Side-chain preferences of a minibinder against an IPExxxVDY family protein

A phenylalanine in a surface loop, flanked by a threonine and an aspartate, is the landmark of the site considered here. The site belongs to an IPExxxVDY family protein from Reichenbachiella and also takes in neighbouring strands and an arginine-bearing helix. The binder is an 81-residue miniprotein that meets it mainly through strands. All structures and effects on binding described here are computed predictions, not measurements.

Target sequence: MSRSVKKLKLKADYSYDFHLIGIISQSKDYTVSWAINRALDIGLKKESDLEVDLKNAEKLTISNFVFENDFRRFTLLANKVLTETAMTQKLFVPSLGTFDFLLKIEEFEETSDLELLFTALRRSEKIDSIVKLDVKKIKEKESFLF

Starting binder: NEEDEKVYVIEDDDQMLYYLDSDDKEIKALAHQSNDDPDKYEAFIRYFNKKDPDDQEMIKKEFDSIEEAKAFLREKIAEYL

Predicted structure:
Amino acid sequence: MSRSVKKLKLKADYSYDFHLIGIISQSKDYTVSWAINRALDIGLKKESDLEVDLKNAEKLTISNFVFENDFRRFTLLANKVLTETAMTQKLFVPSLGTFDFLLKIEEFEETSDLELLFTALRRSEKIDSIVKLDVKKIKEKESFLF
Amino acid sequence: NEEDEKVYVIEDDDQMLYYLDSDDKEIKALAHQSNDDPDKYEAFIRYFNKKDPDDQEMIKKEFDSIEEAKAFLREKIAEYL
């Protein structure tokens, strides 16, 4: 039943049918990943960094943690990046510079428990604040289509 | 140096996001519904002086309305500019 609904879902280019959460935390990426794993009972693991090509031939490498089960895929991304010179921090998504991390949630099935996940995240001791973001209002929203 | 300053604002009825990054300072600000109390609104702001690490401030304060949280942030941002 639920698989047939998921199977029929068609994505248009730039559909933006995922959830995006902004995370404020002064903890390191692996600490934030651990805190999310405990809060949501999932298993984010460090994956290969994402490489992003900038318009001026500059590249960013973005710390990347991923967990996927039958219902959802979670991707935790660091928003701050050190350049090779280490003198300037660059942002993965500059318009979202308020946030230290971004959590992308892709749902493979429609579920009713997403608000419970947000509630659990809000209670984590390693997370200072979270905000649900409207992806379509973000200037750099194409950066999330990887 | 004004050419190196970046300011980003996203604001709607339910929240305000503010980020400033310049050669000498960084400001992160957020007004949103409180994580702890759905009837309250949180204003969060962090100021960091890049040329003096001891000159920094982080304030988290709750308000009864989003408008009060935003007004607090606007005042604090103006003080750091």
């Amino acid at each position: 039943m639920s698989r047939s609904v998921k199977k029929l879902k068609l994505k248009a280019d730039y559909s933006y049918d995922f959830h995006l959460i902004g995370i404020i935390s002064q903890s390191k990426d692996y600490t934030v990943s651990w805190a999310i794993n405990r809060a949501l009972d999932i298993g984010l693991k460090k994956e290969s960094d994402l490489e992003v090509d900038l318009k001026n031939a500059e590249k960013l490498t973005i710390s990347n943690f991923v967990f996927e089960n039958d219902f959802r895929r979670f991707t935790l991304l660091a928003n701050k990046v050190l350049t090779e010179t280490a003198m300037t921090q660059k942002l993965f998504v500059p318009s979202l510079g308020t946030f230290d991390f971004l959590l992308k949630i892709e749902e493979f099935e429609e579920t009713s428990d997403l608000e419970l996940l947000f509630t659990a995240l809000r209670r984590s001791e390693k997370i200072d604040s979270i905000v649900k973001l409207d992806v379509k209002k973000i200037k750099e929203k194409e950066s999330f289509l990887f | 140096n004004e050419e190196d300053e970046k300011v980003y604002v996203i604001e709607d009825d339910d929240q305000m996001l503010y980020y400033l990054d310049s050669d000498d300072k960084e400001i992160k600000a957020l007004a949103h519904q409180s994580n702890d109390d759905p009837d309250k609104y949180e204003a969060f702001i962090r100021y960091f002086n890049k040329k003096d690490p001891d000159d920094q401030e982080m304030i988290k304060k709750e308000f009864d309305s989003i408008e009060e949280a935003k007004a607090f942030l606007r005042e604090k941002i103006a003080e750091y500019l």

Every mutation is made in the binder. Each variant is built on and compared with the baseline, the best design so far, which at first is the starting binder.

Y19T/N35Q changes binder Tyr19, which lies on the second strand against target Leu91, Gly97 and Thr98, and Asn35, a loop residue resting on target Arg122. The pair is predicted to weaken binding. Thr19 hydrogen-bonds to Gly97 and Thr98, and Gln35 to Arg122, but the Leu91 contact disappears, as does the backbone hydrogen bond from binder Tyr18 to Thr98. New polar contacts at an exposed surface may gain little, since water can satisfy the same groups.

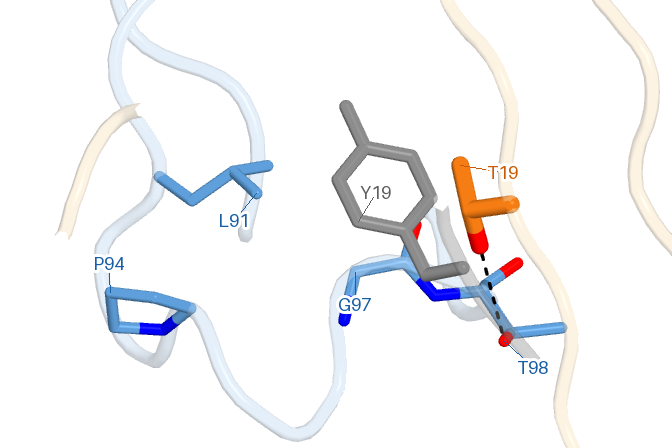
Y19T beside target Leu91, Pro94, Gly97 and Thr98, with the old side chain gray, the new one orange and target residues blue. Here and below, any dashes link polar atoms that lie close in one sampled model; the text goes by what most predictions agree on, which may be fewer bonds.

Y19W puts a larger ring in place of the same tyrosine, over target Leu91, Gly97 and Thr98. Predicted affinity is essentially unchanged, and the baseline stays. Trp19 covers the same residues, which suggests that there is room for extra bulk but little to gain from it.

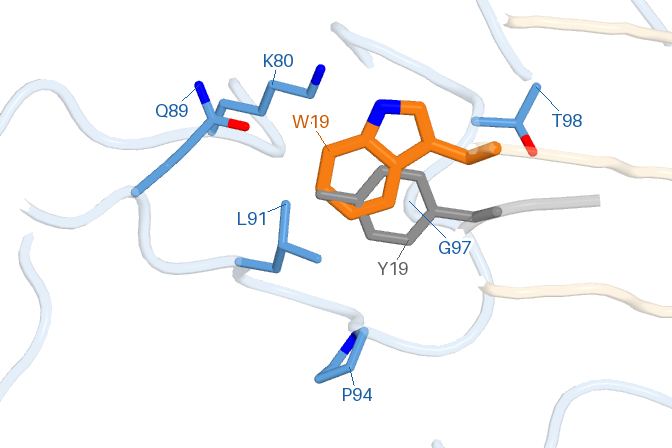
Y19W with target Leu91, Pro94, Gly97 and Thr98.

K28M/L30Q moves to the binder's third strand, where Lys28 lies against target Thr98 and forms a salt bridge with Asp100, close to the like-charged Lys80, and Leu30 touches target Val131. Predicted affinity falls sharply. No reliable pose emerges, so new contacts cannot be described. Removing a charge pair and making a hydrophobic contact polar could each contribute.

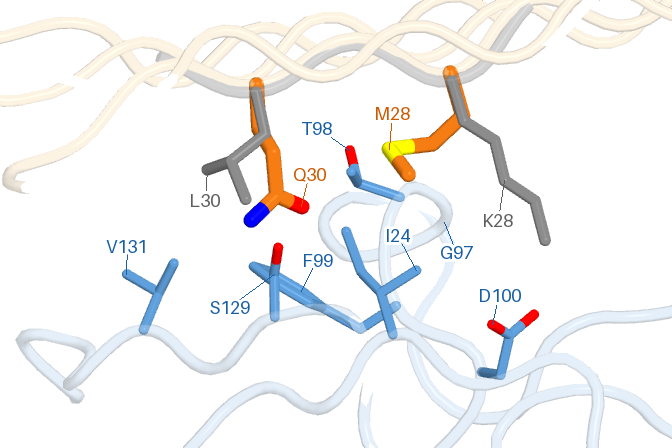
K28M/L30Q laid onto the baseline pose, near target Ile24, Thr98, Phe99, Asp100 and Val131.

N35T shortens the reach of the binder loop residue that rests on target Arg122. It leaves predicted binding about where it was and is not kept. Thr35 retains the contact and adds a hydrogen bond to the arginine, apparently of little net value.

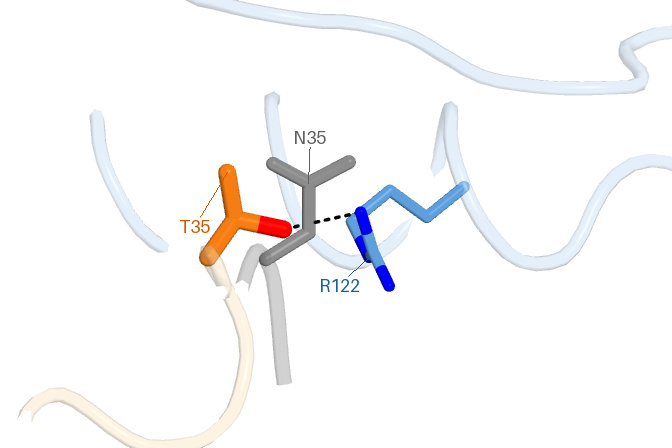
N35T beside target Arg122, with the old binder laid onto the new pose.

Y19H/N35F returns to binder Tyr19, over target Leu91, Gly97 and Thr98, and Asn35, at target Arg122. This combination is predicted to strengthen binding and becomes the baseline. His19 stays against Gly97 and Thr98 and hydrogen-bonds to the Gly97 backbone. Phe35 extends beyond Arg122 to Phe118, Ile130, Val131 and Lys132, bridging the target's helix and strand. Burial of this largely hydrophobic patch is a plausible source of the gain, although the two mutations cannot be separated.

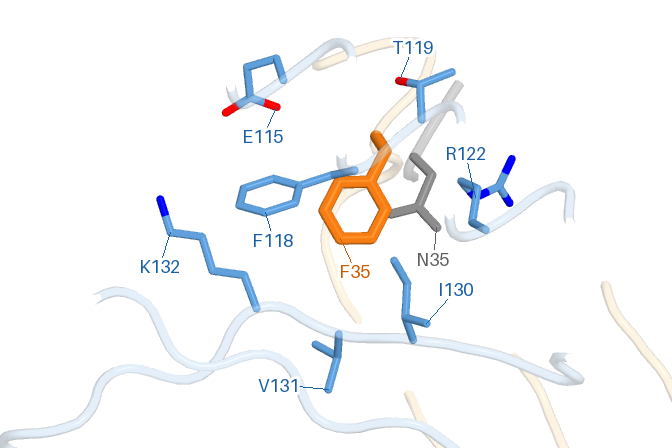
N35F among target Phe118, Arg122, Ile130, Val131 and Lys132, with the old binder laid onto the new pose.

In D12F/F44L, the residues replaced are binder Asp12, a first-strand residue salt-bridged to target Lys137, and Phe44, which sits on the fourth strand against target Ile24, Asp128 and Ser129. Predicted affinity falls. Phe12 lies against the lysine but cannot pair with its charge, while Leu44 no longer reaches Ser129. Either loss could account for the result.

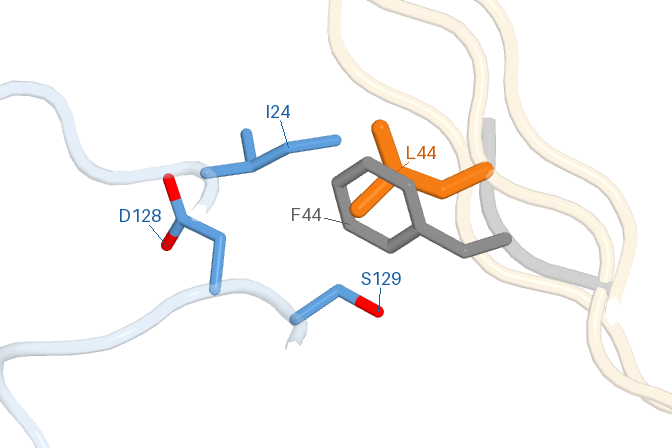
F44L with target Ile24, Asp128 and Ser129.

L30N/F44A alters binder residues on both sides of target Ile24: Leu30, which in this baseline also touches Phe99 and Val131, and Phe44, which also covers Asp128 and Ser129. The variant is predicted to weaken binding greatly. Asn30 keeps Val131 and hydrogen-bonds to Ser129, but Ala44 only grazes that serine, and neither reaches Ile24. A hydrogen bond seems a poor exchange for so much nonpolar packing.

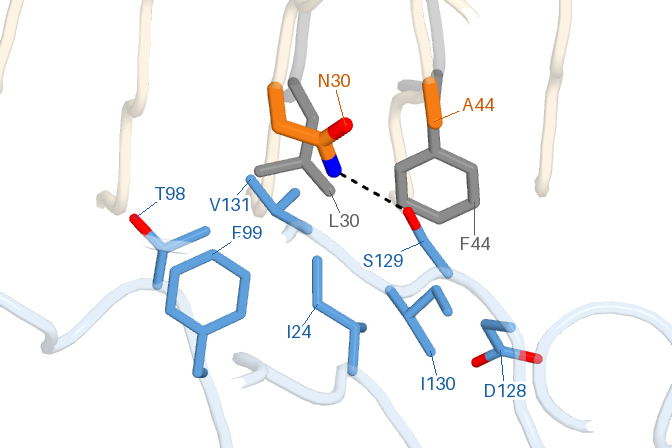
L30N/F44A with target Ile24, Phe99, Asp128, Ser129 and Val131.

K28A truncates binder Lys28, which now lies along target Ile24 and Thr98, hydrogen-bonds to the Thr98 backbone and pairs with Asp100. This single mutation brings a large fall in predicted affinity. Ala28 retains only the Thr98 packing. The lysine probably contributes through both its charged tip and its long aliphatic stem, enough to outweigh any repulsion from target Lys80.

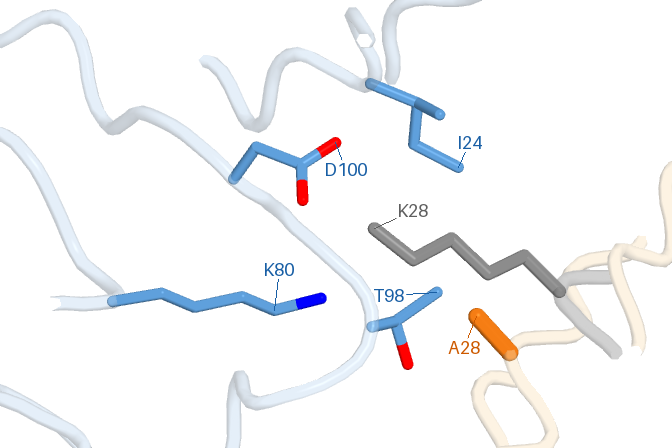
K28A with target Ile24, Lys80, Thr98 and Asp100.

D36N/F44L neutralises binder Asp36, a loop residue salt-bridged to target Arg122 and Arg123, and again replaces Phe44 over Ile24, Asp128 and Ser129. Binding is predicted to weaken. Asn36 merely brushes Thr119 and Arg122, and Leu44 again loses Ser129. An amide is likely a weaker partner than a carboxylate for this basic helix, though its share of the loss is uncertain.

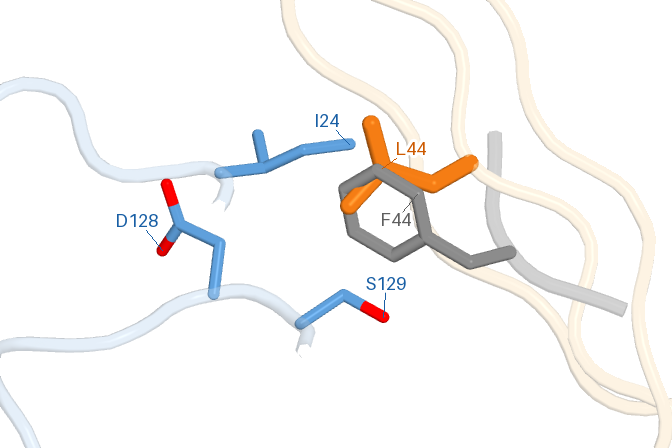
F44L, from the D36N/F44L variant, with target Ile24, Asp128 and Ser129.

M58E acts on the binder's fifth strand, where Met58 rests against target Asp128. Predicted affinity drops steeply. Glu58 places a carboxylate close to that of the aspartate, so a neutral packing contact probably turns into a repulsive one.

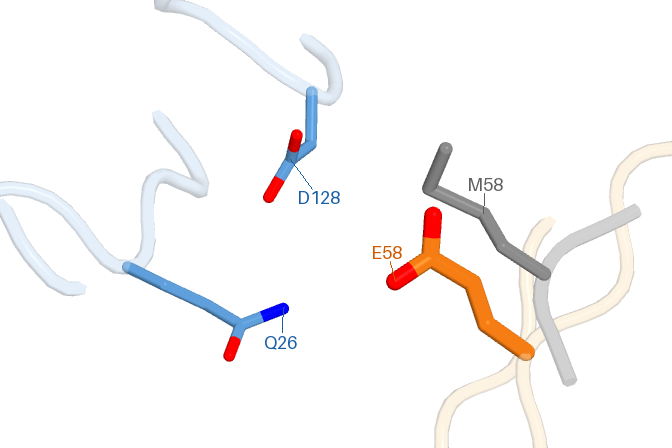
M58E with target Gln26 and Asp128.

L17V/F44E changes binder Leu17, on the second strand against target Phe99, along with Phe44 at Ile24, Asp128 and Ser129. The predicted result is much weaker binding. The shorter Val17 leaves Phe99 and touches Thr98 and Val131 instead, while Glu44 keeps only a hydrogen bond to Ser129. Besides losing the ring's packing, position 44 now brings an acid into the neighbourhood of Asp128, which may add to the cost.

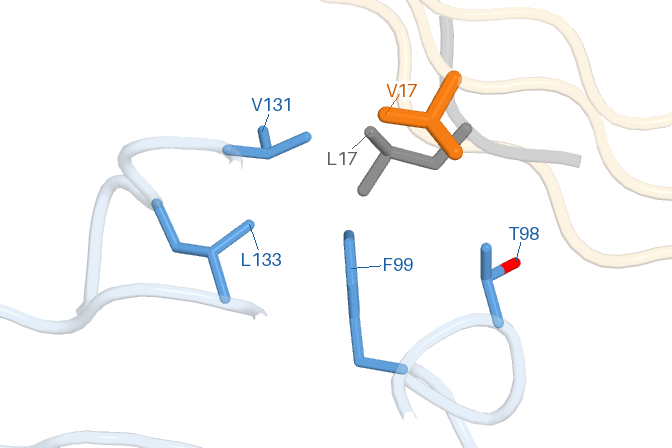
L17V with target Thr98, Phe99, Val131 and Leu133.

H19Q/F35D replaces binder His19, at target Gly97 and Thr98, and Phe35, in the patch around target Phe118, Arg122 and Ile130. Predicted affinity falls a long way, and the complex has no dependable pose. Aspartate might seem a natural partner for Arg122, but it cannot cover the adjacent hydrophobic surface. That explanation remains tentative without a structure, and Gln19 may also contribute.

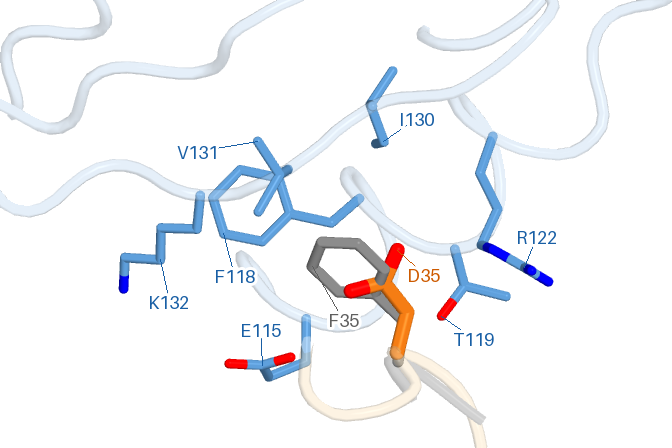
F35D laid onto the baseline pose, near target Phe118, Arg122, Ile130, Val131 and Lys132.

I10L/F44L combines a change at binder Ile10, which touches target Ser95 from the first strand, with leucine in place of Phe44 over Ile24, Asp128 and Ser129. It is predicted to weaken binding. Leu10 makes no consistent contact with the target, and Leu44 once more falls short of Ser129. The recurrence of F44L in weaker variants casts suspicion on it, but it has always had a partner mutation.

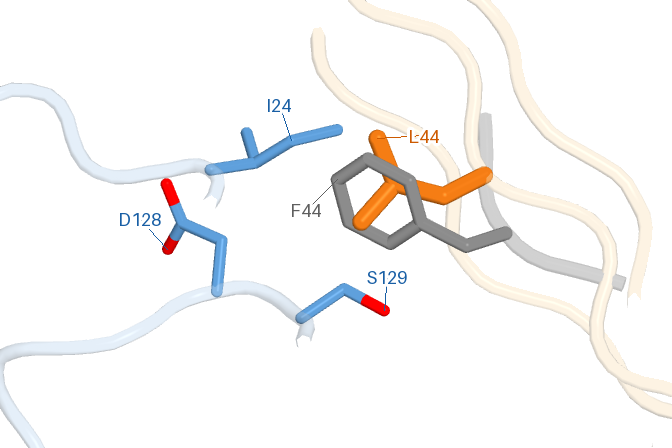
F44L, from the I10L/F44L variant, with target Ile24, Asp128 and Ser129.

Y8N/K60R involves opposite edges of the interface. Binder Tyr8, on the first strand, lies against target Leu91, Pro94 and Gly97, and Lys60, on the fifth, hydrogen-bonds to the backbone of target Asp128. Predicted affinity rises, and both mutations enter the baseline. Asn8 touches only Ser95. Arg60 keeps the backbone hydrogen bond and adds packing against target Arg122, which loses its salt bridge to binder Asp36. Arginines can stack despite their like charges, but the contacts do not clearly explain this gain.

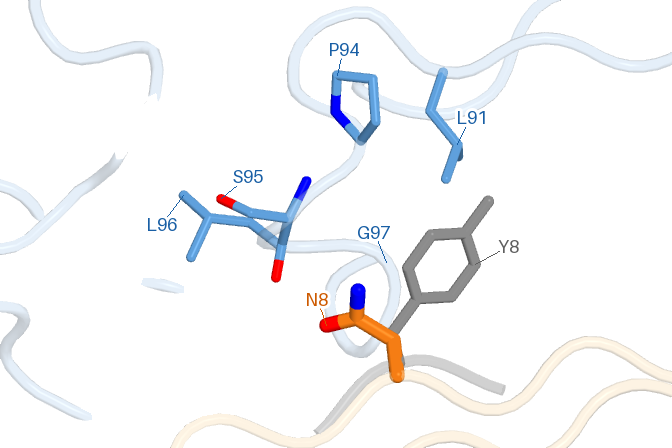
Y8N with target Leu91, Pro94, Ser95 and Gly97.

K28R/F44L makes conservative substitutions at binder Lys28, which contacts target Ile24, Thr98 and Asp100, and Phe44, which contacts Ile24, Asp128 and Ser129. The prediction is for weaker binding. Arg28 preserves the Asp100 salt bridge but loses Ile24 and the hydrogen bond to the Thr98 backbone, and it comes close to Lys80. Leu44 touches Ile24 alone. Keeping the charge and hydrophobicity seems insufficient when the shapes change.

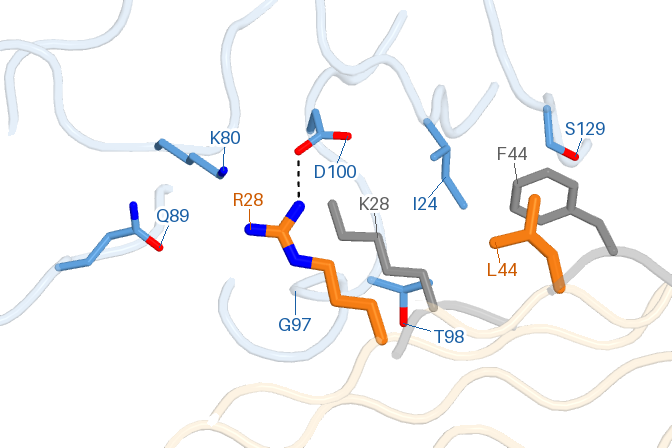
K28R/F44L with target Ile24, Lys80, Thr98, Asp100 and Ser129.

D21E/E26K concerns two peripheral binder residues: Asp21, on the second strand, has no stable target contact, and Glu26, on the third, only just reaches target Lys80. The pair is predicted to weaken binding severely. Neither new side chain contacts the target consistently, so local contacts do not account for the size of the effect. Reversing a charge near Lys80 may disturb the pose, and elsewhere binder Asp12 loses its salt bridge to target Lys137.

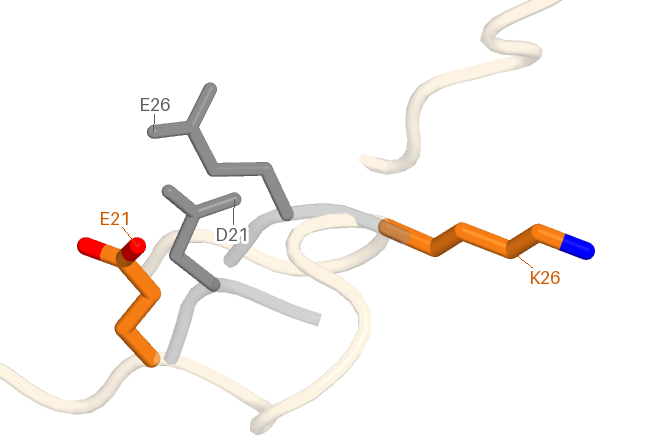
D21E/E26K with the old binder laid onto the new pose and no target residue near enough to be drawn.

L17Y/F44D enlarges binder Leu17, which touches target Phe99, and substitutes an acid for Phe44 over Ile24, Asp128 and Ser129. Predicted affinity falls markedly. Tyr17 keeps Phe99 and reaches Val131 and Leu133, whereas Asp44 is left with a hydrogen bond to Ser129. The resemblance to the variant carrying F44E points to position 44 as the likelier cause and leaves the value of Tyr17 unresolved.

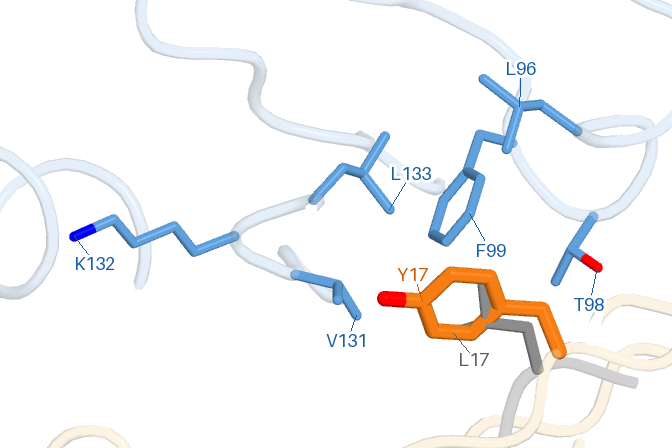
L17Y with target Phe99, Val131 and Leu133.

H19Y/K28R restores tyrosine in place of binder His19, which packs against target Gly97 and Thr98 and hydrogen-bonds to the Gly97 backbone. It also exchanges Lys28, at target Ile24, Thr98 and Asp100, for arginine. Binding is predicted to weaken. Tyr19 keeps the packing but lacks the hydrogen bond, and Arg28 reproduces the lysine's contacts while approaching Lys80. Either the missing bond or the closer like charge could be responsible.

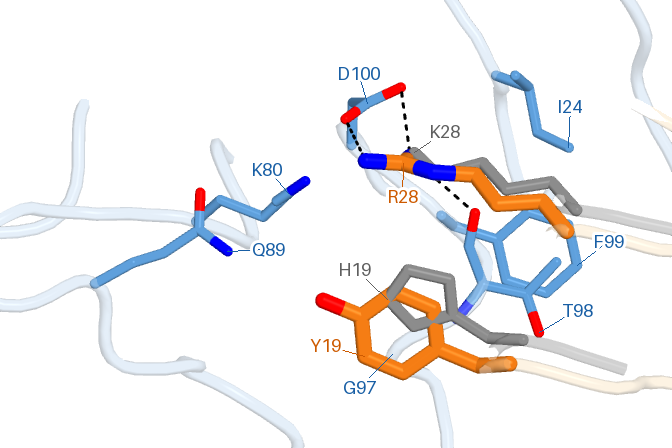
H19Y/K28R with target Ile24, Lys80, Gly97, Thr98 and Asp100.

L30V trims the third-strand binder leucine that lies among target Ile24, Phe99 and Val131. Predicted affinity rises, and the mutation is retained. Val30 gives up Ile24 but keeps Phe99 and Val131, and binder Leu17 now reaches Val131 as well, while Lys28 loses its hydrogen bond to the Thr98 backbone. Valine is well suited to strands and, unlike the glutamine and asparagine tried here, keeps the position nonpolar. It may let the surrounding side chains settle together more closely.

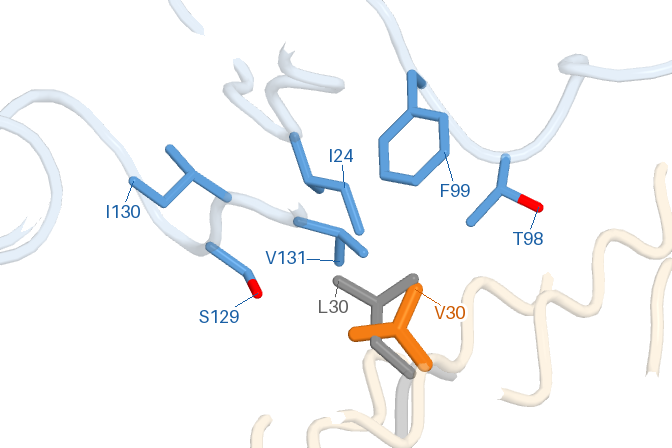
L30V with target Ile24, Phe99 and Val131.

The best design overall thus carries Y8N/Y19H/L30V/N35F/K60R. It has a confidently modelled interface and is predicted to bind much more strongly than the starting binder.

Final binder: NEEDEKVNVIEDDDQMLYHLDSDDKEIKAVAHQSFDDPDKYEAFIRYFNKKDPDDQEMIRKEFDSIEEAKAFLREKIAEYL

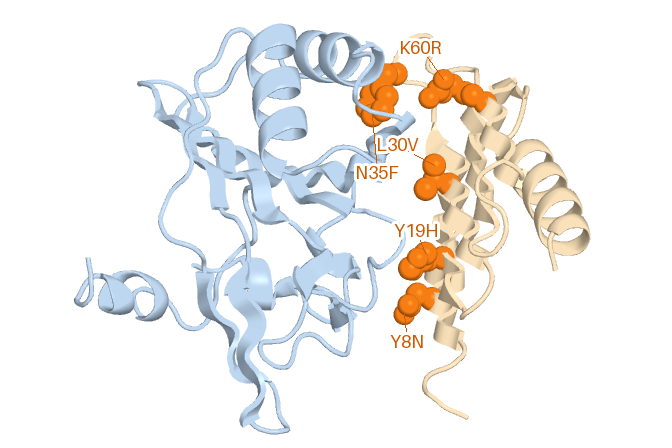
The final complex, with the target pale blue, the binder pale orange and side chains that differ from the start shown as orange spheres.

For this target, the predictions favor a nonpolar centre with well-placed charges around it. Binder Leu17 and Val30 cover target Phe99 and Val131, with valine preferred to leucine at position 30. Phe44 spans target Ile24, Asp128 and Ser129, and Phe35 occupies the patch by Phe118 and Ile130. Every variant that replaces either phenylalanine has lower predicted affinity, although each also carries a second mutation. Single mutations give firmer support to Lys28, which pairs with target Asp100, and to a neutral methionine over glutamate at position 58, beside Asp128.

At the edges, the favored design places His19 against the target's Gly97 backbone and Arg60 against that of Asp128, and it accommodates a small asparagine at position 8. Its acidic residues Asp12, Glu26, Asp36 and Glu42 face target Lys137, Lys80, Arg123 and Arg122, respectively, though their individual contributions are not isolated. The predictions argue against acids near Asp128, against shortening Lys28 and, less firmly, against replacing it with arginine or reversing the charge at position 26. They also disfavor trading the hydrophobic packing at positions 30, 35 and 44 for polar side chains, even where a new hydrogen bond forms.